Engineer: The site on this antibiotic biosynthesis monooxygenase from Oceanospirillum is mostly helical, with nonpolar side chains set among charged ones, mainly acids. How does a binder cover the greasy parts without burying unpaired charges?

The target is: MYTVIFKAEIKRVDAEYDMTAVRIRELAINEFGCKQYTSVSEGDTEIFISHWESREQIEAFQQHPVYVAAHDRARKRWYKRYDVQILELLEEFSSDLSDD

The starting minibinder, 93 residues long, is: RRIEPSVELLGVKIMLFIVVDDGEADVLVAAFLDSDFEELATVEVKDENADEVEVDVDVDSDSEVTFEVEIGSDSFEFTVEVDDDGNVTLEFN

Analyst: All structures and binding effects here come from computation, not measurement. Initially the binder lays its strands over the site. Its F17 touches target A15, D18, M19 and V22, while its L28, A30 and F32 gather around target M19.

Engineer: Does R1→N/F37→N/E39→M make the binder stick better?

Analyst: No, predicted binding is far worse. In the parent, our best design so far, R1 forms a salt bridge with target E46, F37 rests on target E26, and E39 grazes target M19 and R23. The variant has no reliable pose, so the loss of that charge pair is only a possible cause.

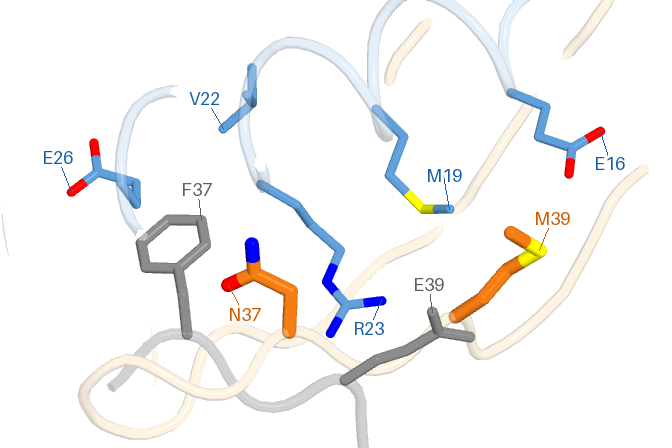
F37→N/E39→M overlaid on the parent's pose near target M19, R23 and E26, with old side chains gray, new ones orange and target residues blue. Only one of the repeated predictions is pictured each time, with dashes for its possible hydrogen bonds; the discussion ignores those that don't recur across predictions.

Engineer: Characterise the effect of F17→V/F37→H.

Analyst: Very unfavourable: modelled binding suffers, and no placement is convincing. Valine probably cannot span target A15, D18, M19 and V22 as the phenyl ring does, though the histidine may also contribute.

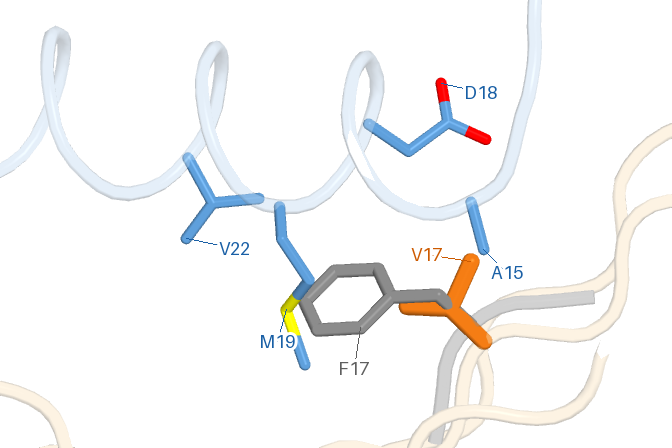
F17→V beside target A15, D18, M19 and V22.

Engineer: Does D34→G/F37→L leave binding intact?

Analyst: Yes, and it is predicted to improve it. Binder position 37 moves from target E26 to M19 and R23, whose long side chains plausibly suit leucine. G34 brushes target E26 and N30, where aspartate had no stable contact. Binder F32 shifts from target M19 to V22, while R2 gains target V13 and V19 gains target A15. Neither substitution is isolated, and both enter the parent.

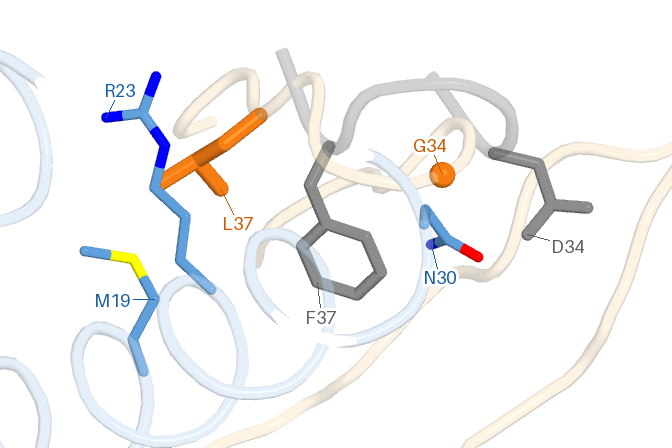
F37→L/D34→G near target M19, R23 and N30, with the old binder overlaid on the new pose.

Engineer: Verdict on F17→I/F32→L/E39→L?

Analyst: Strongly detrimental in the prediction, with no dependable pose. The parent's two rings share target V22, and its E39 lies against target M19. All the replacements are nonpolar, which suggests that greasiness cannot stand in for shape.

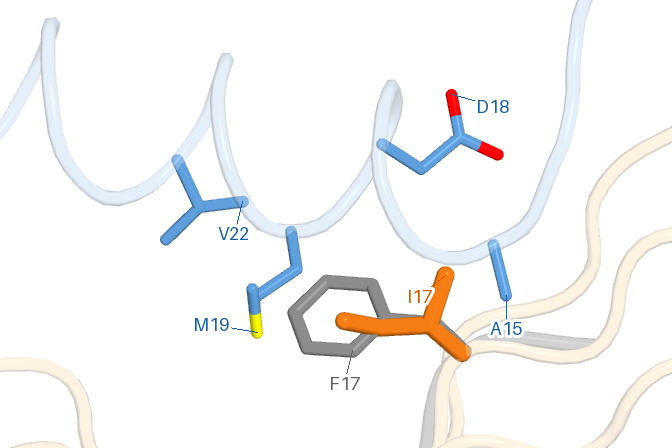
F17→I overlaid on the parent's pose by target A15, D18, M19 and V22.

Engineer: If F17→P/L28→W were the only difference from the parent, would binding remain the same?

Analyst: No, it is expected to fall sharply. The pose is unresolved, but proline removes the F17 ring and may disrupt its strand, while tryptophan may crowd the place where L28 meets target A15, E16 and M19.

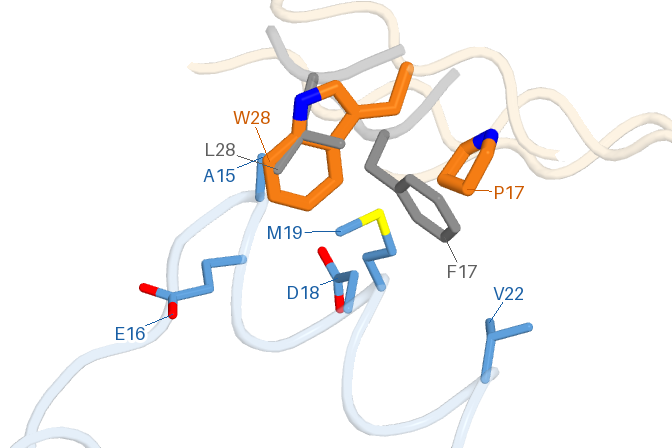
F17→P/L28→W beside target A15, E16, D18, M19 and V22.

Engineer: Does R2→K/F17→Q give a tighter hold?

Analyst: No, computed binding is much weaker, without a credible pose. The parent's R2 touches target V13 and pairs with target D18 and E46. Lysine keeps the charge but may not bridge both acids, and glutamine puts a polar amide in place of the ring.

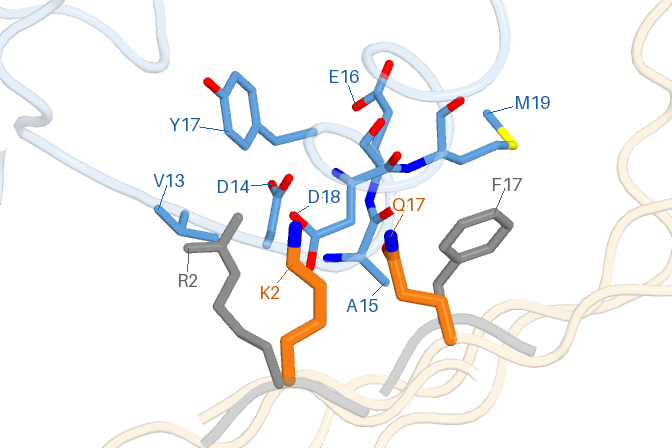
R2→K/F17→Q overlaid on the parent's pose along target V13 to M19.

Engineer: What is the effect of R2→P/E4→L/F17→L?

Analyst: Predicted binding suffers badly, and the placement is uncertain. Replacing E4 removes an acid near target D18, but any relief is apparently outweighed when R2's salt bridges and the F17 ring go too.

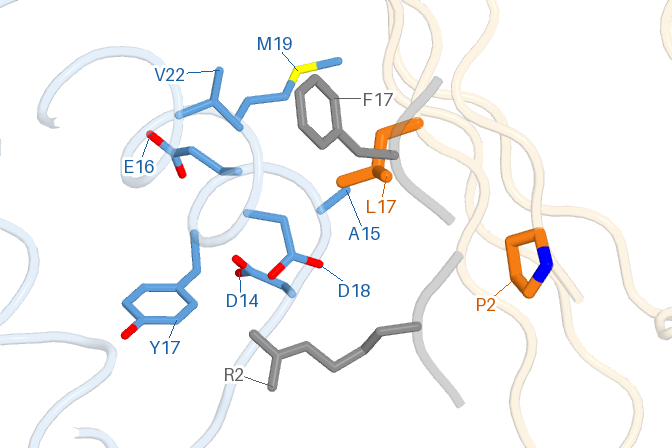
F17→L/R2→P near target A15, D18, M19 and V22.

Engineer: Does binding survive V19→Y/A30→F?

Analyst: No, it is severely impaired in the model. In the parent, V19 fits against target V13, D14 and A15, and A30 against target M19. Two large rings may hold the surfaces apart, though there is no trustworthy pose to confirm it.

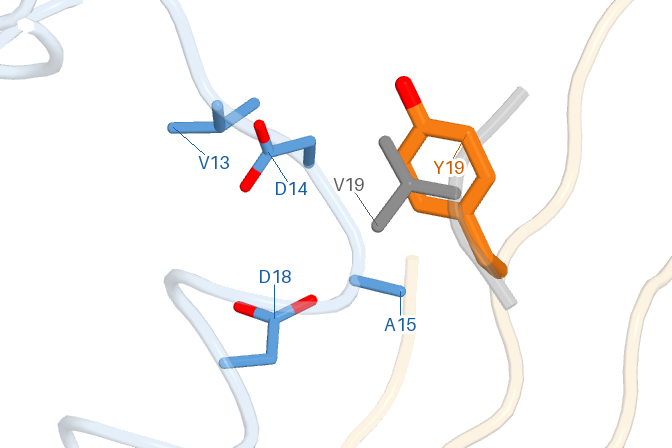
V19→Y beside target V13, D14, A15 and D18.

Engineer: Your verdict on F17→Q/F32→I/S35→N?

Analyst: Highly detrimental to predicted binding, with no settled pose. The parent's S35 touches target E26 and L27 and hydrogen-bonds to target E31. Asparagine may fit there less well, but this step also removes both rings from target V22.

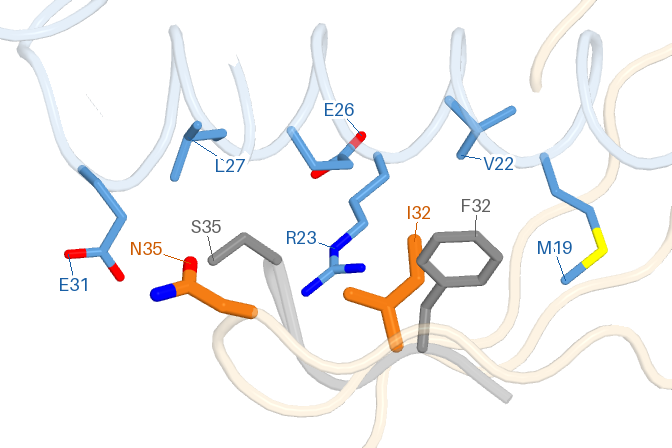
S35→N/F32→I near target V22, R23, E26, L27 and E31.

Engineer: With only F17→Y/D26→K changed, would binding stay the same?

Analyst: No, it is predicted to drop steeply. Lysine looks attractive because binder D26 sits near the acidic target D14, but D26 also contacts target A15, hydrogen-bonding to its backbone in the starting design. Tyrosine adds a hydroxyl that may be costly to bury. Without a reliable pose, the cause stays open.

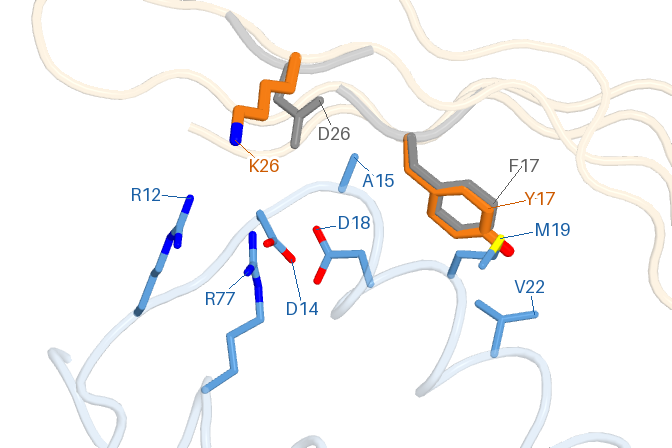
F17→Y/D26→K overlaid on the parent's pose near target D14, A15, D18, M19 and V22.

Engineer: Does E4→Q/L28→I/E39→V help the binder stick?

Analyst: Yes, it improves predicted binding. Q4 only skims target D18 and V22, and the like-charge pairing with D18 is gone. I28 keeps target A15, E16 and M19, and V39 keeps target M19. Shedding two acids near an acidic surface may help, as may the preference of isoleucine and valine for strands. All three pass into the parent together.

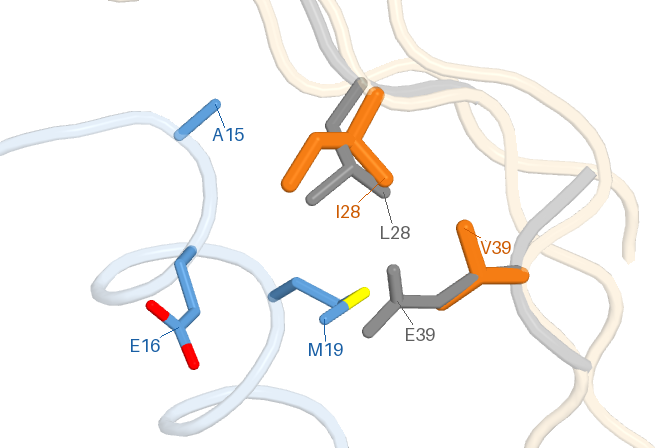
L28→I/E39→V beside target A15, E16 and M19.

Engineer: Characterise D26→M/S35→N.

Analyst: Very unfavourable for computed binding. Methionine still touches target A15. Asparagine keeps the hydrogen bond to target E31 but loses serine's contacts with target E26 and L27. Binder V19 also leaves target V13. The lost packing may outweigh a new salt bridge from binder K13 to target E26.

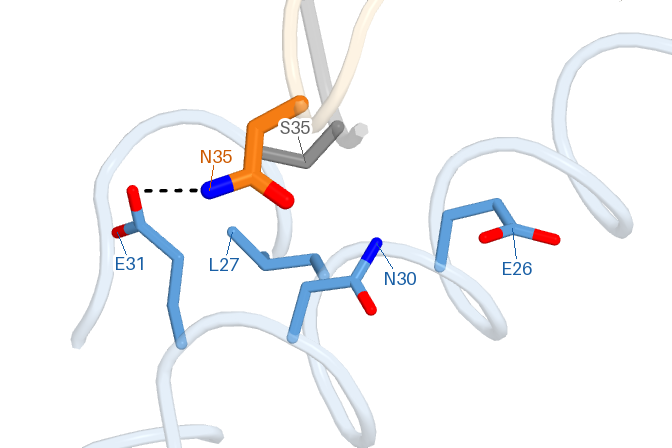
S35→N beside target E26, L27, N30 and E31.

Engineer: Does V19→F/I28→D leave binding intact?

Analyst: No, it greatly impairs modelled binding. Binder positions 17, 19 and 28 all lose target A15, and D28 also loses target E16. Aspartate probably suits this nonpolar, acid-flanked patch poorly, and the new ring may be too bulky. Binder K13 pairs with target E26 but also approaches the like-charged target R25.

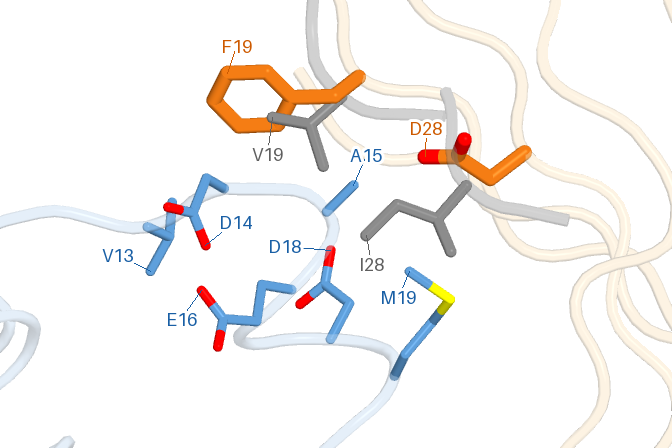
V19→F/I28→D near target V13, D14, A15, E16 and M19.

Engineer: Verdict on V19→M/D26→W/F32→I?

Analyst: Predicted to be very detrimental, leaving no clear pose. Two binder residues on target A15 grow, while the one on target V22 and R23 shrinks. Crowding at one end and a gap at the other are plausible.

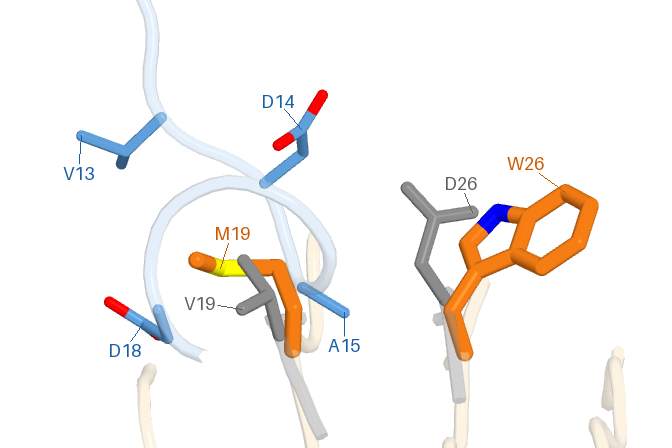
V19→M/D26→W beside target V13, D14, A15 and D18.

Engineer: If M15→W/F17→E/L37→Q were the only difference, would binding hold steady?

Analyst: No, a large decrease is expected, and the binder cannot be placed reliably. F17 and L37 both cover target M19 in the parent and both turn polar, with glutamate potentially repelled by target D18. Tryptophan may also overfill binder M15's place on target V22.

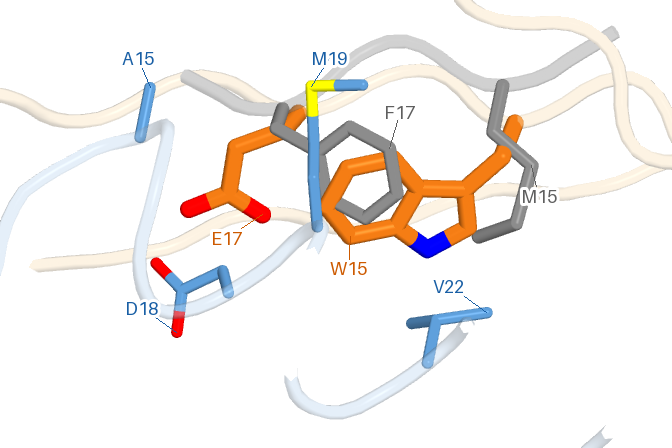
F17→E/M15→W beside target A15, D18, M19 and V22.

Engineer: Does V19→L/F32→L make it stick better?

Analyst: No, predicted binding is worse. L19 retains target V13 and D14 but loses A15, and L32 trades target V22 and R23 for E26. Even these conservative substitutions seem to uncover useful nonpolar surface.

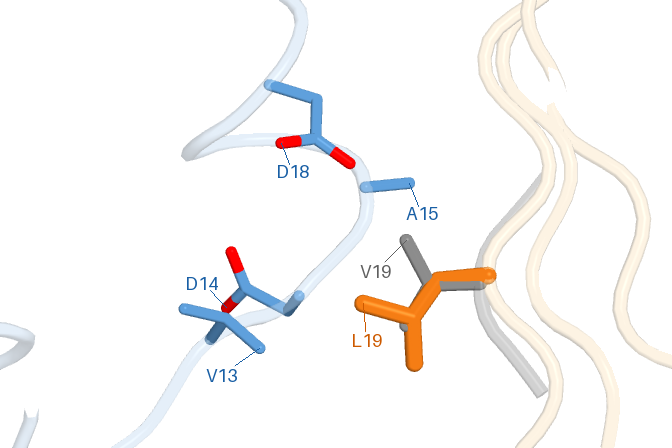
V19→L beside target V13, D14, A15 and D18.

Engineer: How would you characterise G34→D/V39→P?

Analyst: Strongly unfavourable in the prediction. Proline gives up target M19 and only grazes target R23, while D34 finds no steady partner. Binder L37 gains contacts with target L27 and V66 and a backbone hydrogen bond to R23, but F32 loses target V22 and S35 its hydrogen bond to target E31. The binder's loop and strand may be distorted.

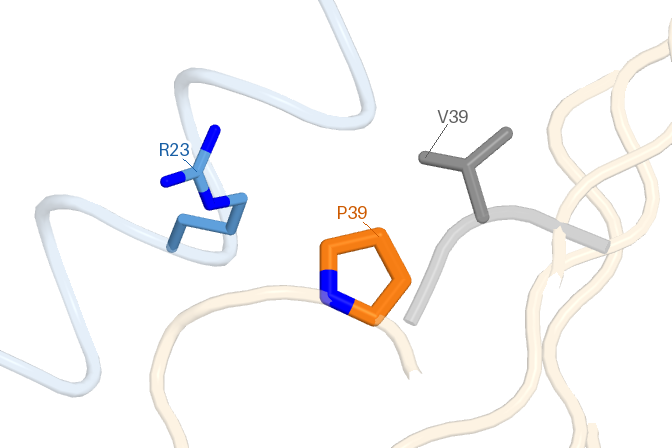
V39→P near target R23, with the old binder overlaid on the new pose.

Engineer: Is binding preserved with R2→G/I28→Q/F32→R?

Analyst: No, computed binding is far poorer, and no firm pose emerges. Glycine cannot form R2's salt bridges to target D18 and E46, and polar side chains probably cover target A15, M19 and V22 less well than I28 and F32.

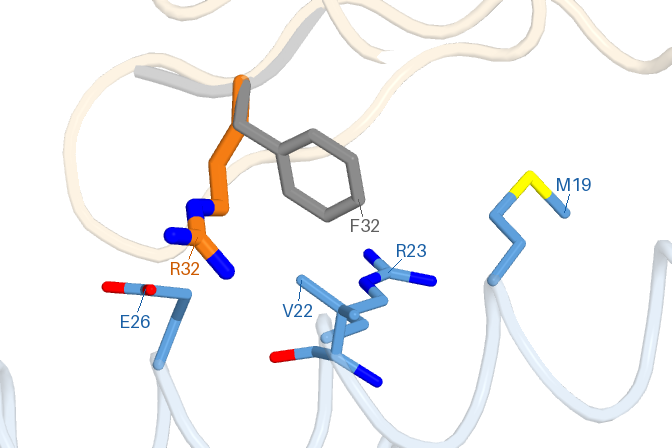
F32→R overlaid on the parent's pose by target M19, V22, R23 and E26.

Engineer: Verdict on V19→R/F32→L/S35→G?

Analyst: Detrimental to predicted binding. R19 keeps valine's partners and adds a salt bridge to target D18. However, L32 again leaves target V22 and R23, G35 loses the hydrogen bond to target E31, and binder R2 slips off target V13. These losses may mask a useful arginine, but this step cannot tell us.

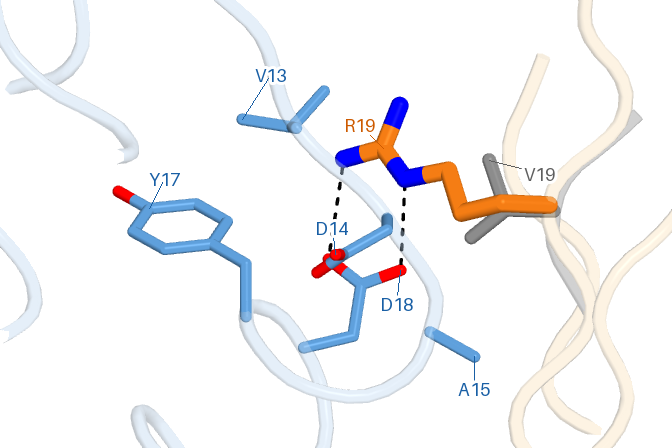
V19→R beside target V13, D14, A15, Y17 and D18.

Engineer: Which design is best overall?

Analyst: The one carrying E4→Q/L28→I/D34→G/F37→L/E39→V. It has a confidently modelled interface and is predicted to bind far better than the start.

Its sequence is: RRIQPSVELLGVKIMLFIVVDDGEADVIVAAFLGSDLEVLATVEVKDENADEVEVDVDVDSDSEVTFEVEIGSDSFEFTVEVDDDGNVTLEFN

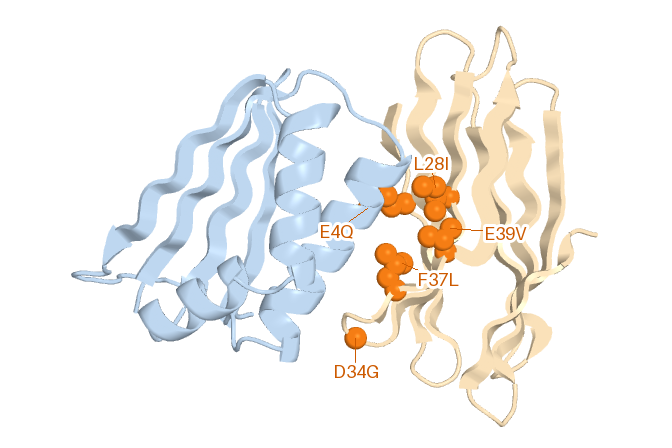
The final complex, with the target pale blue, the binder pale orange and side chains that differ from the start as orange spheres.

Engineer: What does this target want from a binder?

Analyst: The predictions favour closely fitted nonpolar cover over target A15, M19 and V22. On the binder, that means phenylalanine at 17 and 32, compact V19 and A30, and M15, I28, L37 and V39 around them. At the rim, they favour R2 pairing with target D18 and E46, D26 against target A15, a neutral residue at 4, and a loop with G34 and with S35 hydrogen-bonded to target E31.

They disfavour replacing either ring, adding bulky aromatics at the small positions, and putting proline or polar groups into the nonpolar face of the strands. Every step combines substitutions, so each preference for a single position remains an inference.